Side-chain variants of a minibinder against an Erythrobacteraceae peptidase

The site on this Erythrobacteraceae peptidase poses a mixed chemical problem. Nonpolar side chains lie beside acidic and basic ones, and loops expose backbone groups that need hydrogen-bond partners when water is displaced. An 88-residue, three-helix minibinder has to accommodate them all.

Target sequence: MKLEVSSSVIDAMLREAAKAAPHEACGVLLGRVDAALAHIVGIKPAANVATTPHIHFEIDSQTLIDCHRDARSGGPAVVGYYHSHPTGPASPSATDRSQAAGDRRVWAIIGEGQVRFWHDTADGFAELSCVIIPG

Starting binder sequence: YRMFKRLVKKLLSDAAELEASGSSEGRASRLRQAARLLITYIKNIAYFRSMREAAQSDPKARAEFEAYKETYLRRNESIERQVDALLA

The predicted pose of the binder on its target:
Amino acid sequence: MKLEVSSSVIDAMLREAAKAAPHEACGVLLGRVDAALAHIVGIKPAANVATTPHIHFEIDSQTLIDCHRDARSGGPAVVGYYHSHPTGPASPSATDRSQAAGDRRVWAIIGEGQVRFWHDTADGFAELSCVIIPG
Amino acid sequence: YRMFKRLVKKLLSDAAELEASGSSEGRASRLRQAARLLITYIKNIAYFRSMREAAQSDPKARAEFEAYKETYLRRNESIERQVDALLA
């Protein structure tokens, strides 16, 4: 799968990660998805409702409901999710791997000052390279 | 995965509030139906994870897992569409 990401999305995720530290930031990736291409054009930040938010994330249920409803009403599709690792790398942790559904969503992970993208495949996470689109 | 369990609790709570209000016009029933579908979704994820784990160390389990993956994805997509329709 090819991935295109607007530069404003990268900047927004980095800002959300900085604001939430030392807690994990999280939210929804918005855009378009078809069989060969995902294009991320926005994010929806969500409350991290995990019991231990400094080392885990759980996206608030109302945010998930709202994003899916908006997509059905002609808004942007839910492409996947993002979360930050305040003290770790931009790669899936053991907890991330245990929580993944293998449902082909894109996960953006922010860590060590960078954003990396991962495809949640049936065989595990595979890193995606992306083309950054100005805007 | 945990966010889907929390979503089930949210839907059941919302349904109960609508029932208490005395007028839901079937919305509470649709929320409860969506919650039941999501419970199935969660069980499908748990089974999928167990098959993937077995596949890492056993060639026969690997073959079963490879045959199952398309069915798993198709079932999840169907459940997602049904839930979206019920919550619209």

All structures and effects on binding are computed predictions, not measurements. Each design makes one mutation in the best design so far, initially the starting binder. Residues belong to the binder unless marked as the target's.

Following R6N in helix 1, the target is predicted to be bound about as well as by the starting binder. Arginine forms a salt bridge with target E58, lies against target V49 and hydrogen-bonds to its backbone. Asparagine instead hydrogen-bonds to target E58 and, through its backbone, to target S61, which may compensate. The mutation is not kept.

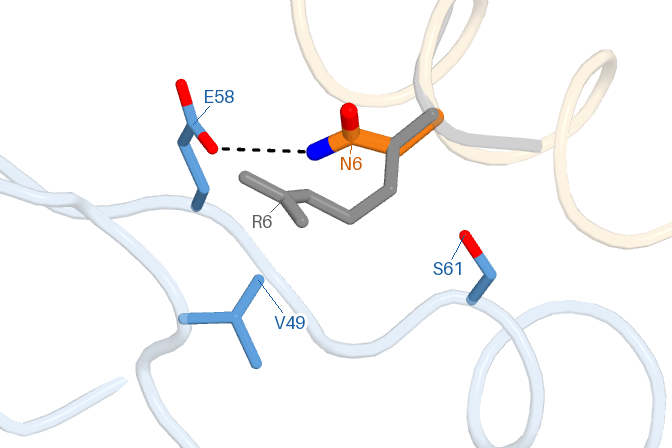
R6N with target V49, E58 and S61, showing the old side chain in gray, the new one in orange and target residues in blue. These views use one predicted model apiece and draw its polar contacts as dashes; the discussion ignores those that don't recur across predictions.

Prediction places A85E, in helix 3, level with the starting binder, which stays in place. Alanine only grazes target R72, and glutamate finds no stable contact despite its complementary charge.

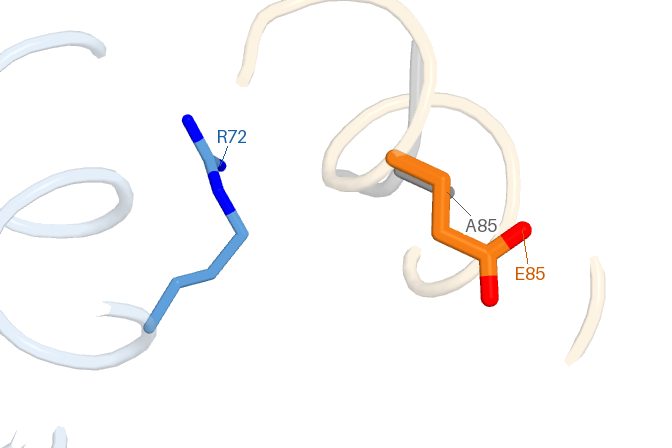
A85E beside target R72.

The binder with R49A, in helix 2, is expected to bind about as avidly as the starting binder. Alanine gives up arginine's packing and hydrogen bond at target S98, and the salt bridge from E80 to target R105 also disappears. Arginine apparently adds little net benefit here, but it remains.

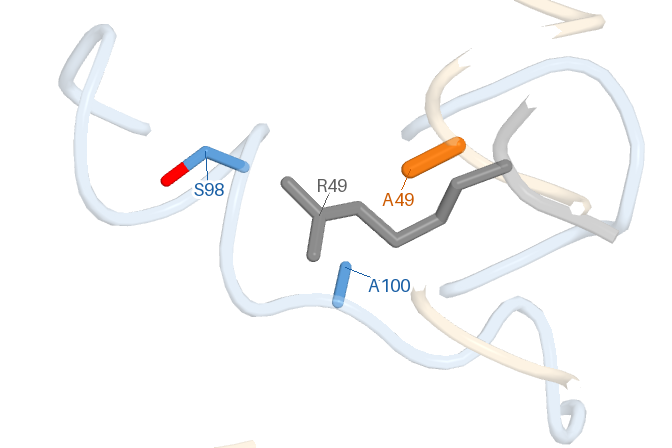
R49A with target S98 and A100.

The modelled grip of the Y1F variant neither tightens nor loosens appreciably, and tyrosine stays. Both versions of this N-terminal residue hydrogen-bond to target Q99 through the main chain, which probably makes the ring hydroxyl dispensable.

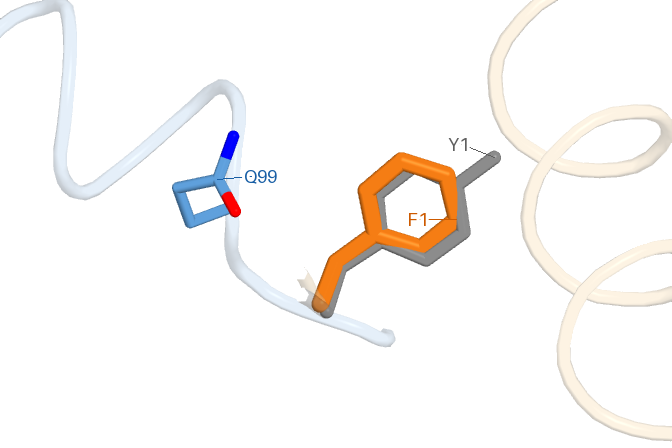
Y1F beside target Q99.

When introduced into helix 1, L7F impairs predicted binding and is dropped. Leucine rests against target S61 and I65, with a hydrogen bond from its backbone to the serine. The variant cannot be placed reliably on the target, so its contacts are unknown, but a rigid ring may be too bulky here.

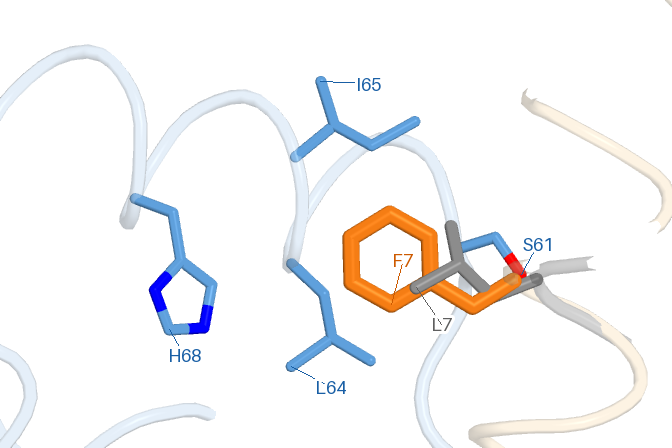
L7F with target S61, L64, I65 and H68.

K10L, also in helix 1, is predicted to give a far worse binder and is discarded. Lysine lies along target S61 and Q62 and hydrogen-bonds to the glutamine. Leucine's side chain cannot make that bond, a plausible cause of the loss, although the modelled complex is too uncertain to confirm it.

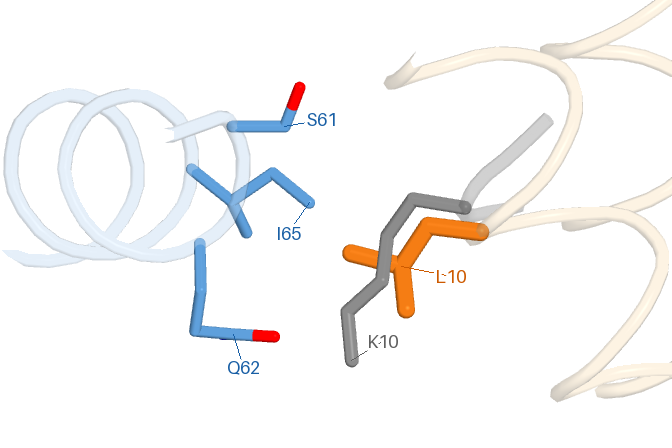
K10L with target S61, Q62 and I65.

Following Y41H in helix 2, binding is expected to stay about the same, and tyrosine is retained. It only brushes target D103, and histidine makes no lasting contact, suggesting a peripheral position.

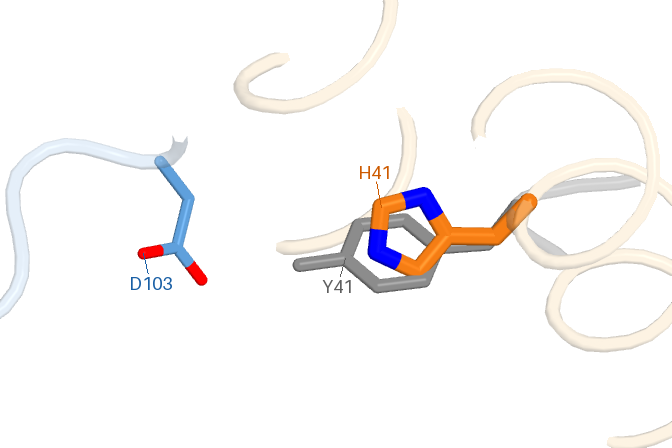
Y41H beside target D103.

The computed ranking puts A85G level with the starting binder, so alanine stays. Both residues merely skim target R72, and the methyl group seems to contribute little.

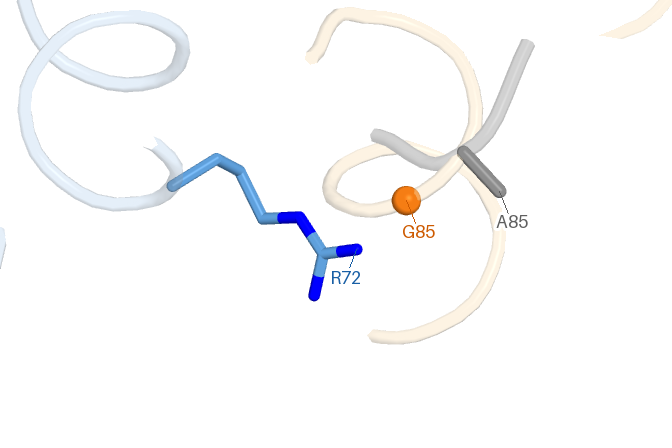
A85G beside target R72.

The binder with R49K is predicted to bind far more avidly and becomes the best design so far. Arginine hydrogen-bonds to the backbone of target S98, whereas lysine reaches the backbones of target R97, S98 and A100 while still packing against the serine. Its compact ammonium group probably fits among the carbonyl oxygens at the end of this target helix better than a flat guanidinium. That would also explain why alanine can replace arginine at little cost: neither fully satisfies the site.

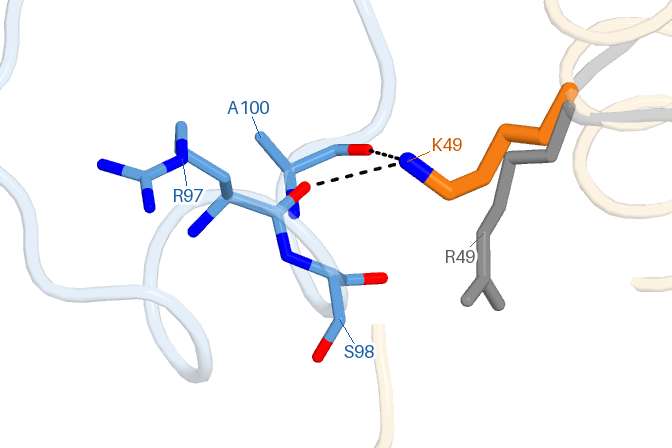
R49K with target R97, S98 and A100.

With K10H added to the R49K design, the predicted grip is essentially unchanged, and lysine stays. Histidine loses packing against target Q62 and I65 but preserves the contact with target S61 and the hydrogen bond to target Q62. Alongside K10L, this suggests that hydrogen bonding matters more here than lysine's length or charge.

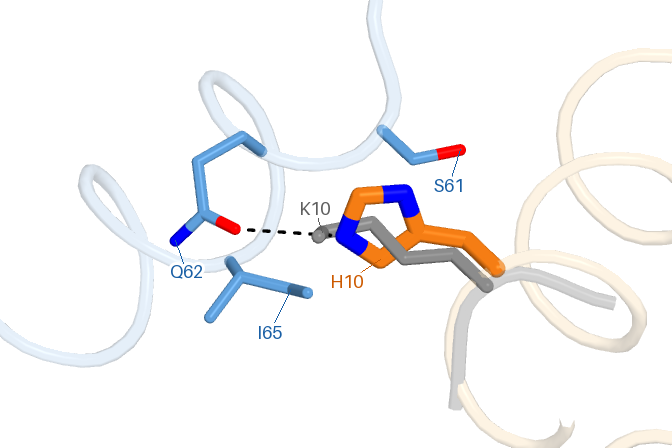
K10H with target S61, Q62 and I65.

Introduced into helix 1, L11P severely impairs modelled binding and is rejected. Leucine has only a glancing contact with target I65, and proline has no steady one. Elsewhere contacts shift, with R2 leaving target Q99 and R6 losing its packing against target V49. Proline lacks a backbone amide hydrogen and probably distorts the helix that positions these residues.

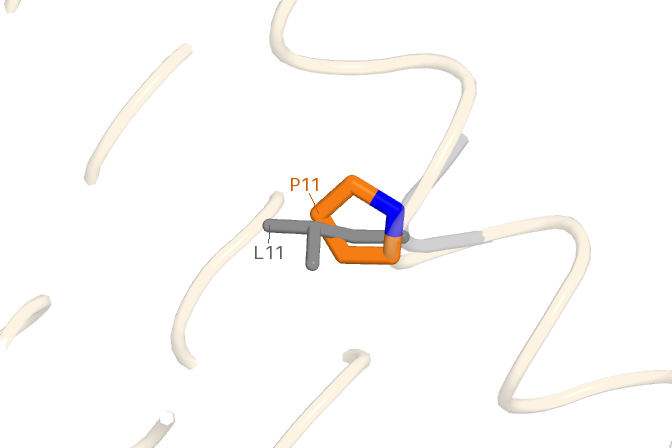
L11P, with the old binder superimposed on the new pose.

A85E, now in the R49K background, is predicted to be roughly neutral and is not retained. Glutamate packs against target R72, which alanine hardly reaches, but forms no salt bridge, while F48 loses contact with target G102.

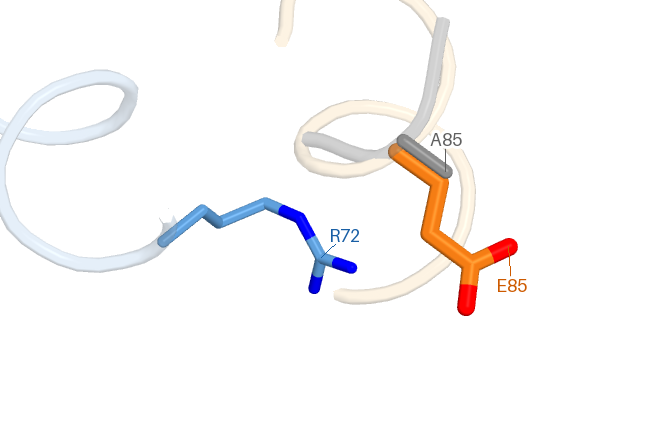
A85E and nearby target R72.

Following L87P at the end of helix 3, the target is expected to be bound far worse than by the best design so far, so leucine stays. Its faint contact with target R69 disappears, as does the packing of D84 against target H68 and of Y1 against target Q99. A disturbed helix end seems a likelier cause than the small direct loss.

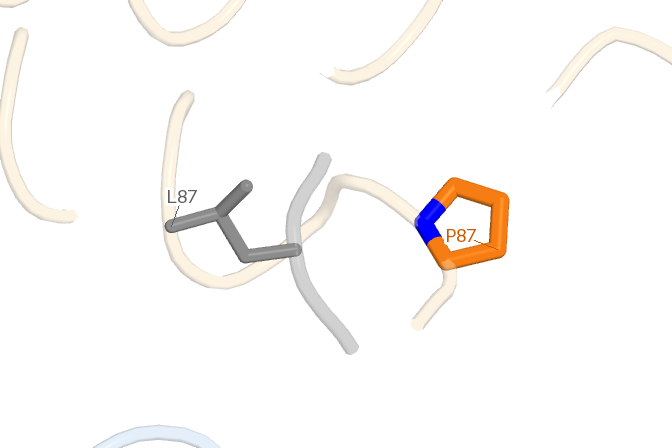
L87P, with the old binder overlaid on the new pose.

Prediction places D84S, in helix 3, above the R49K design, and both mutations are carried forward. Aspartate packs against target H68, whereas serine only lightly touches target H68 and R72, and Y1 loses its packing against target Q99. These contacts do not explain the gain. Possibly a small neutral group costs less than a carboxylate to withdraw from water.

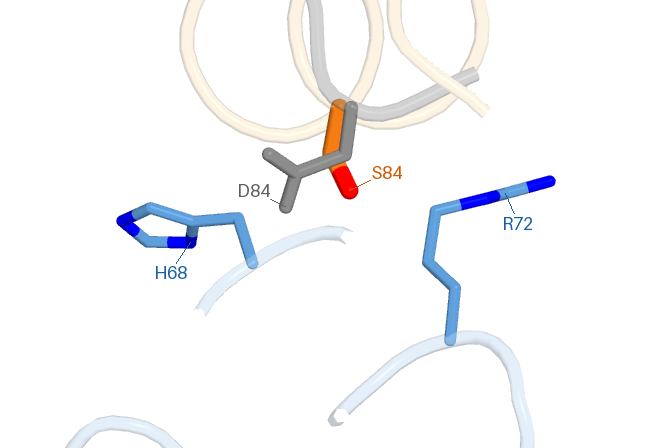
D84S with target H68 and R72.

The binder with R62H, in helix 3, is expected to bind about as avidly as the best design so far, which is retained. Arginine's salt bridge to target D123 is lost without replacement. K69 also pairs with that aspartate, perhaps making the bridge redundant.

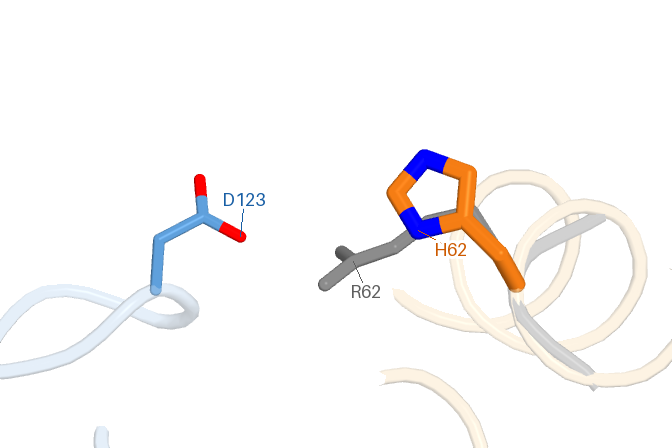
R62H beside target D123.

The computed grip of the R2K variant is about the same, and arginine stays. At this start of helix 1, lysine gives up packing against target Q99 but keeps the backbone hydrogen bond to it and the contact with target E58, which appear sufficient.

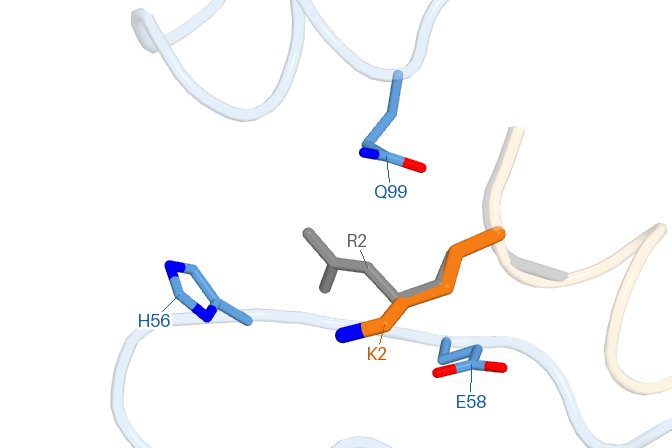
R2K with target H56, E58 and Q99.

When introduced into helix 3, E77W has no clear effect on predicted binding and is not kept. Glutamate's salt bridge to target R104 vanishes and tryptophan finds no stable partner, while L11 gains contact with target I65. The ion pair may be worth little because water competes for both charges.

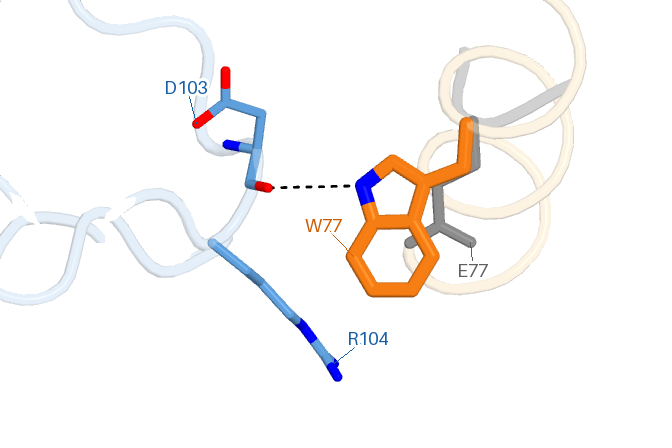
E77W with target D103 and R104.

L87M is modelled as a roughly neutral change, so leucine remains. Methionine preserves the hydrogen bond that the backbone now makes to target R69 and adds packing against target I65 and H68. Losses elsewhere may offset this, since R6 no longer hydrogen-bonds to target V49 and R52 no longer packs against target D123. Unlike proline, methionine suits a helix.

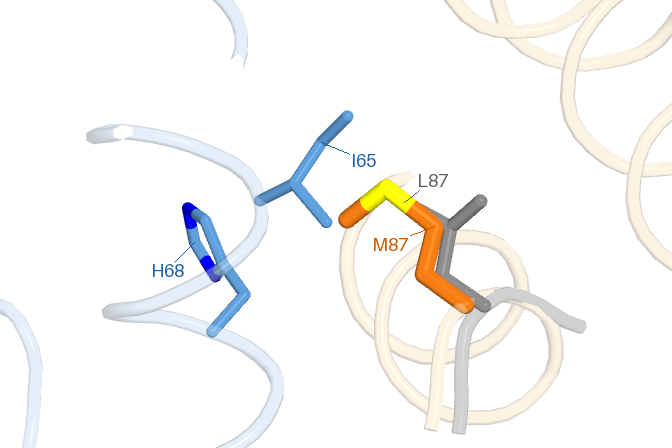
L87M with target I65 and H68.

Following M3I in helix 1, the target is predicted to be bound worse than by the best design so far, and methionine stays. Both residues sit against target I59, L64 and Y81, and isoleucine also touches target E58, so lost contacts are not the explanation. Flexible methionine may fit this nonpolar patch better than a shorter, β-branched side chain.

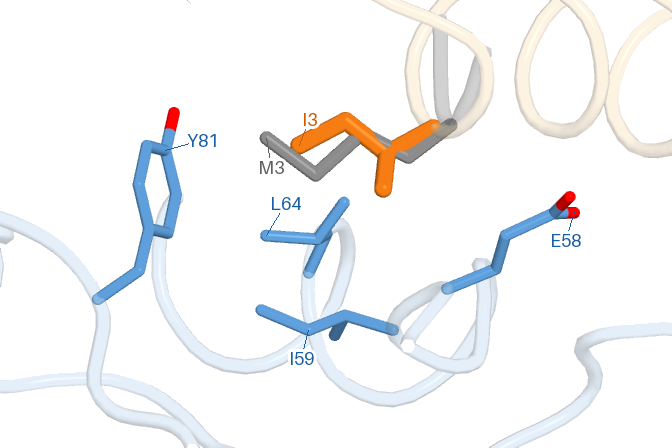
M3I with target E58, I59, L64 and Y81.

The best design overall carries R49K and D84S and is predicted to bind far better than the starting binder, in a confidently modelled complex.

Final binder sequence: YRMFKRLVKKLLSDAAELEASGSSEGRASRLRQAARLLITYIKNIAYFKSMREAAQSDPKARAEFEAYKETYLRRNESIERQVSALLA

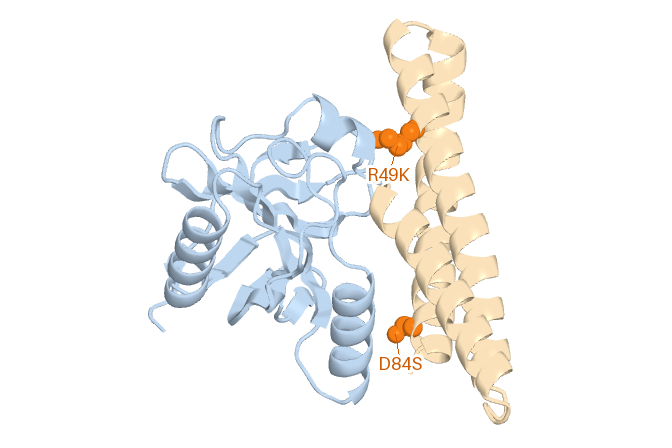
The final complex, with the target in pale blue, the binder in pale orange and side chains that differ from the start as orange spheres.

For this target, the predictions favor lysine at binder position 49, donating hydrogen bonds to the backbone of target R97, S98 and A100, and a small neutral serine over aspartate at position 84. Along helix 1, they favor flexible methionine at 3 against target I59, L64 and Y81, aliphatic leucine at 7 against target S61 and I65, and lysine or histidine at 10 to hydrogen-bond with target Q62. Binder positions 1, 2, 6, 41, 62, 77 and 85 tolerate the mutations tried, even where a salt bridge is lost. The predictions disfavor isoleucine at 3, phenylalanine at 7, leucine at 10, and proline at 11 or 87, where an intact helix appears to matter even though direct contact is slight.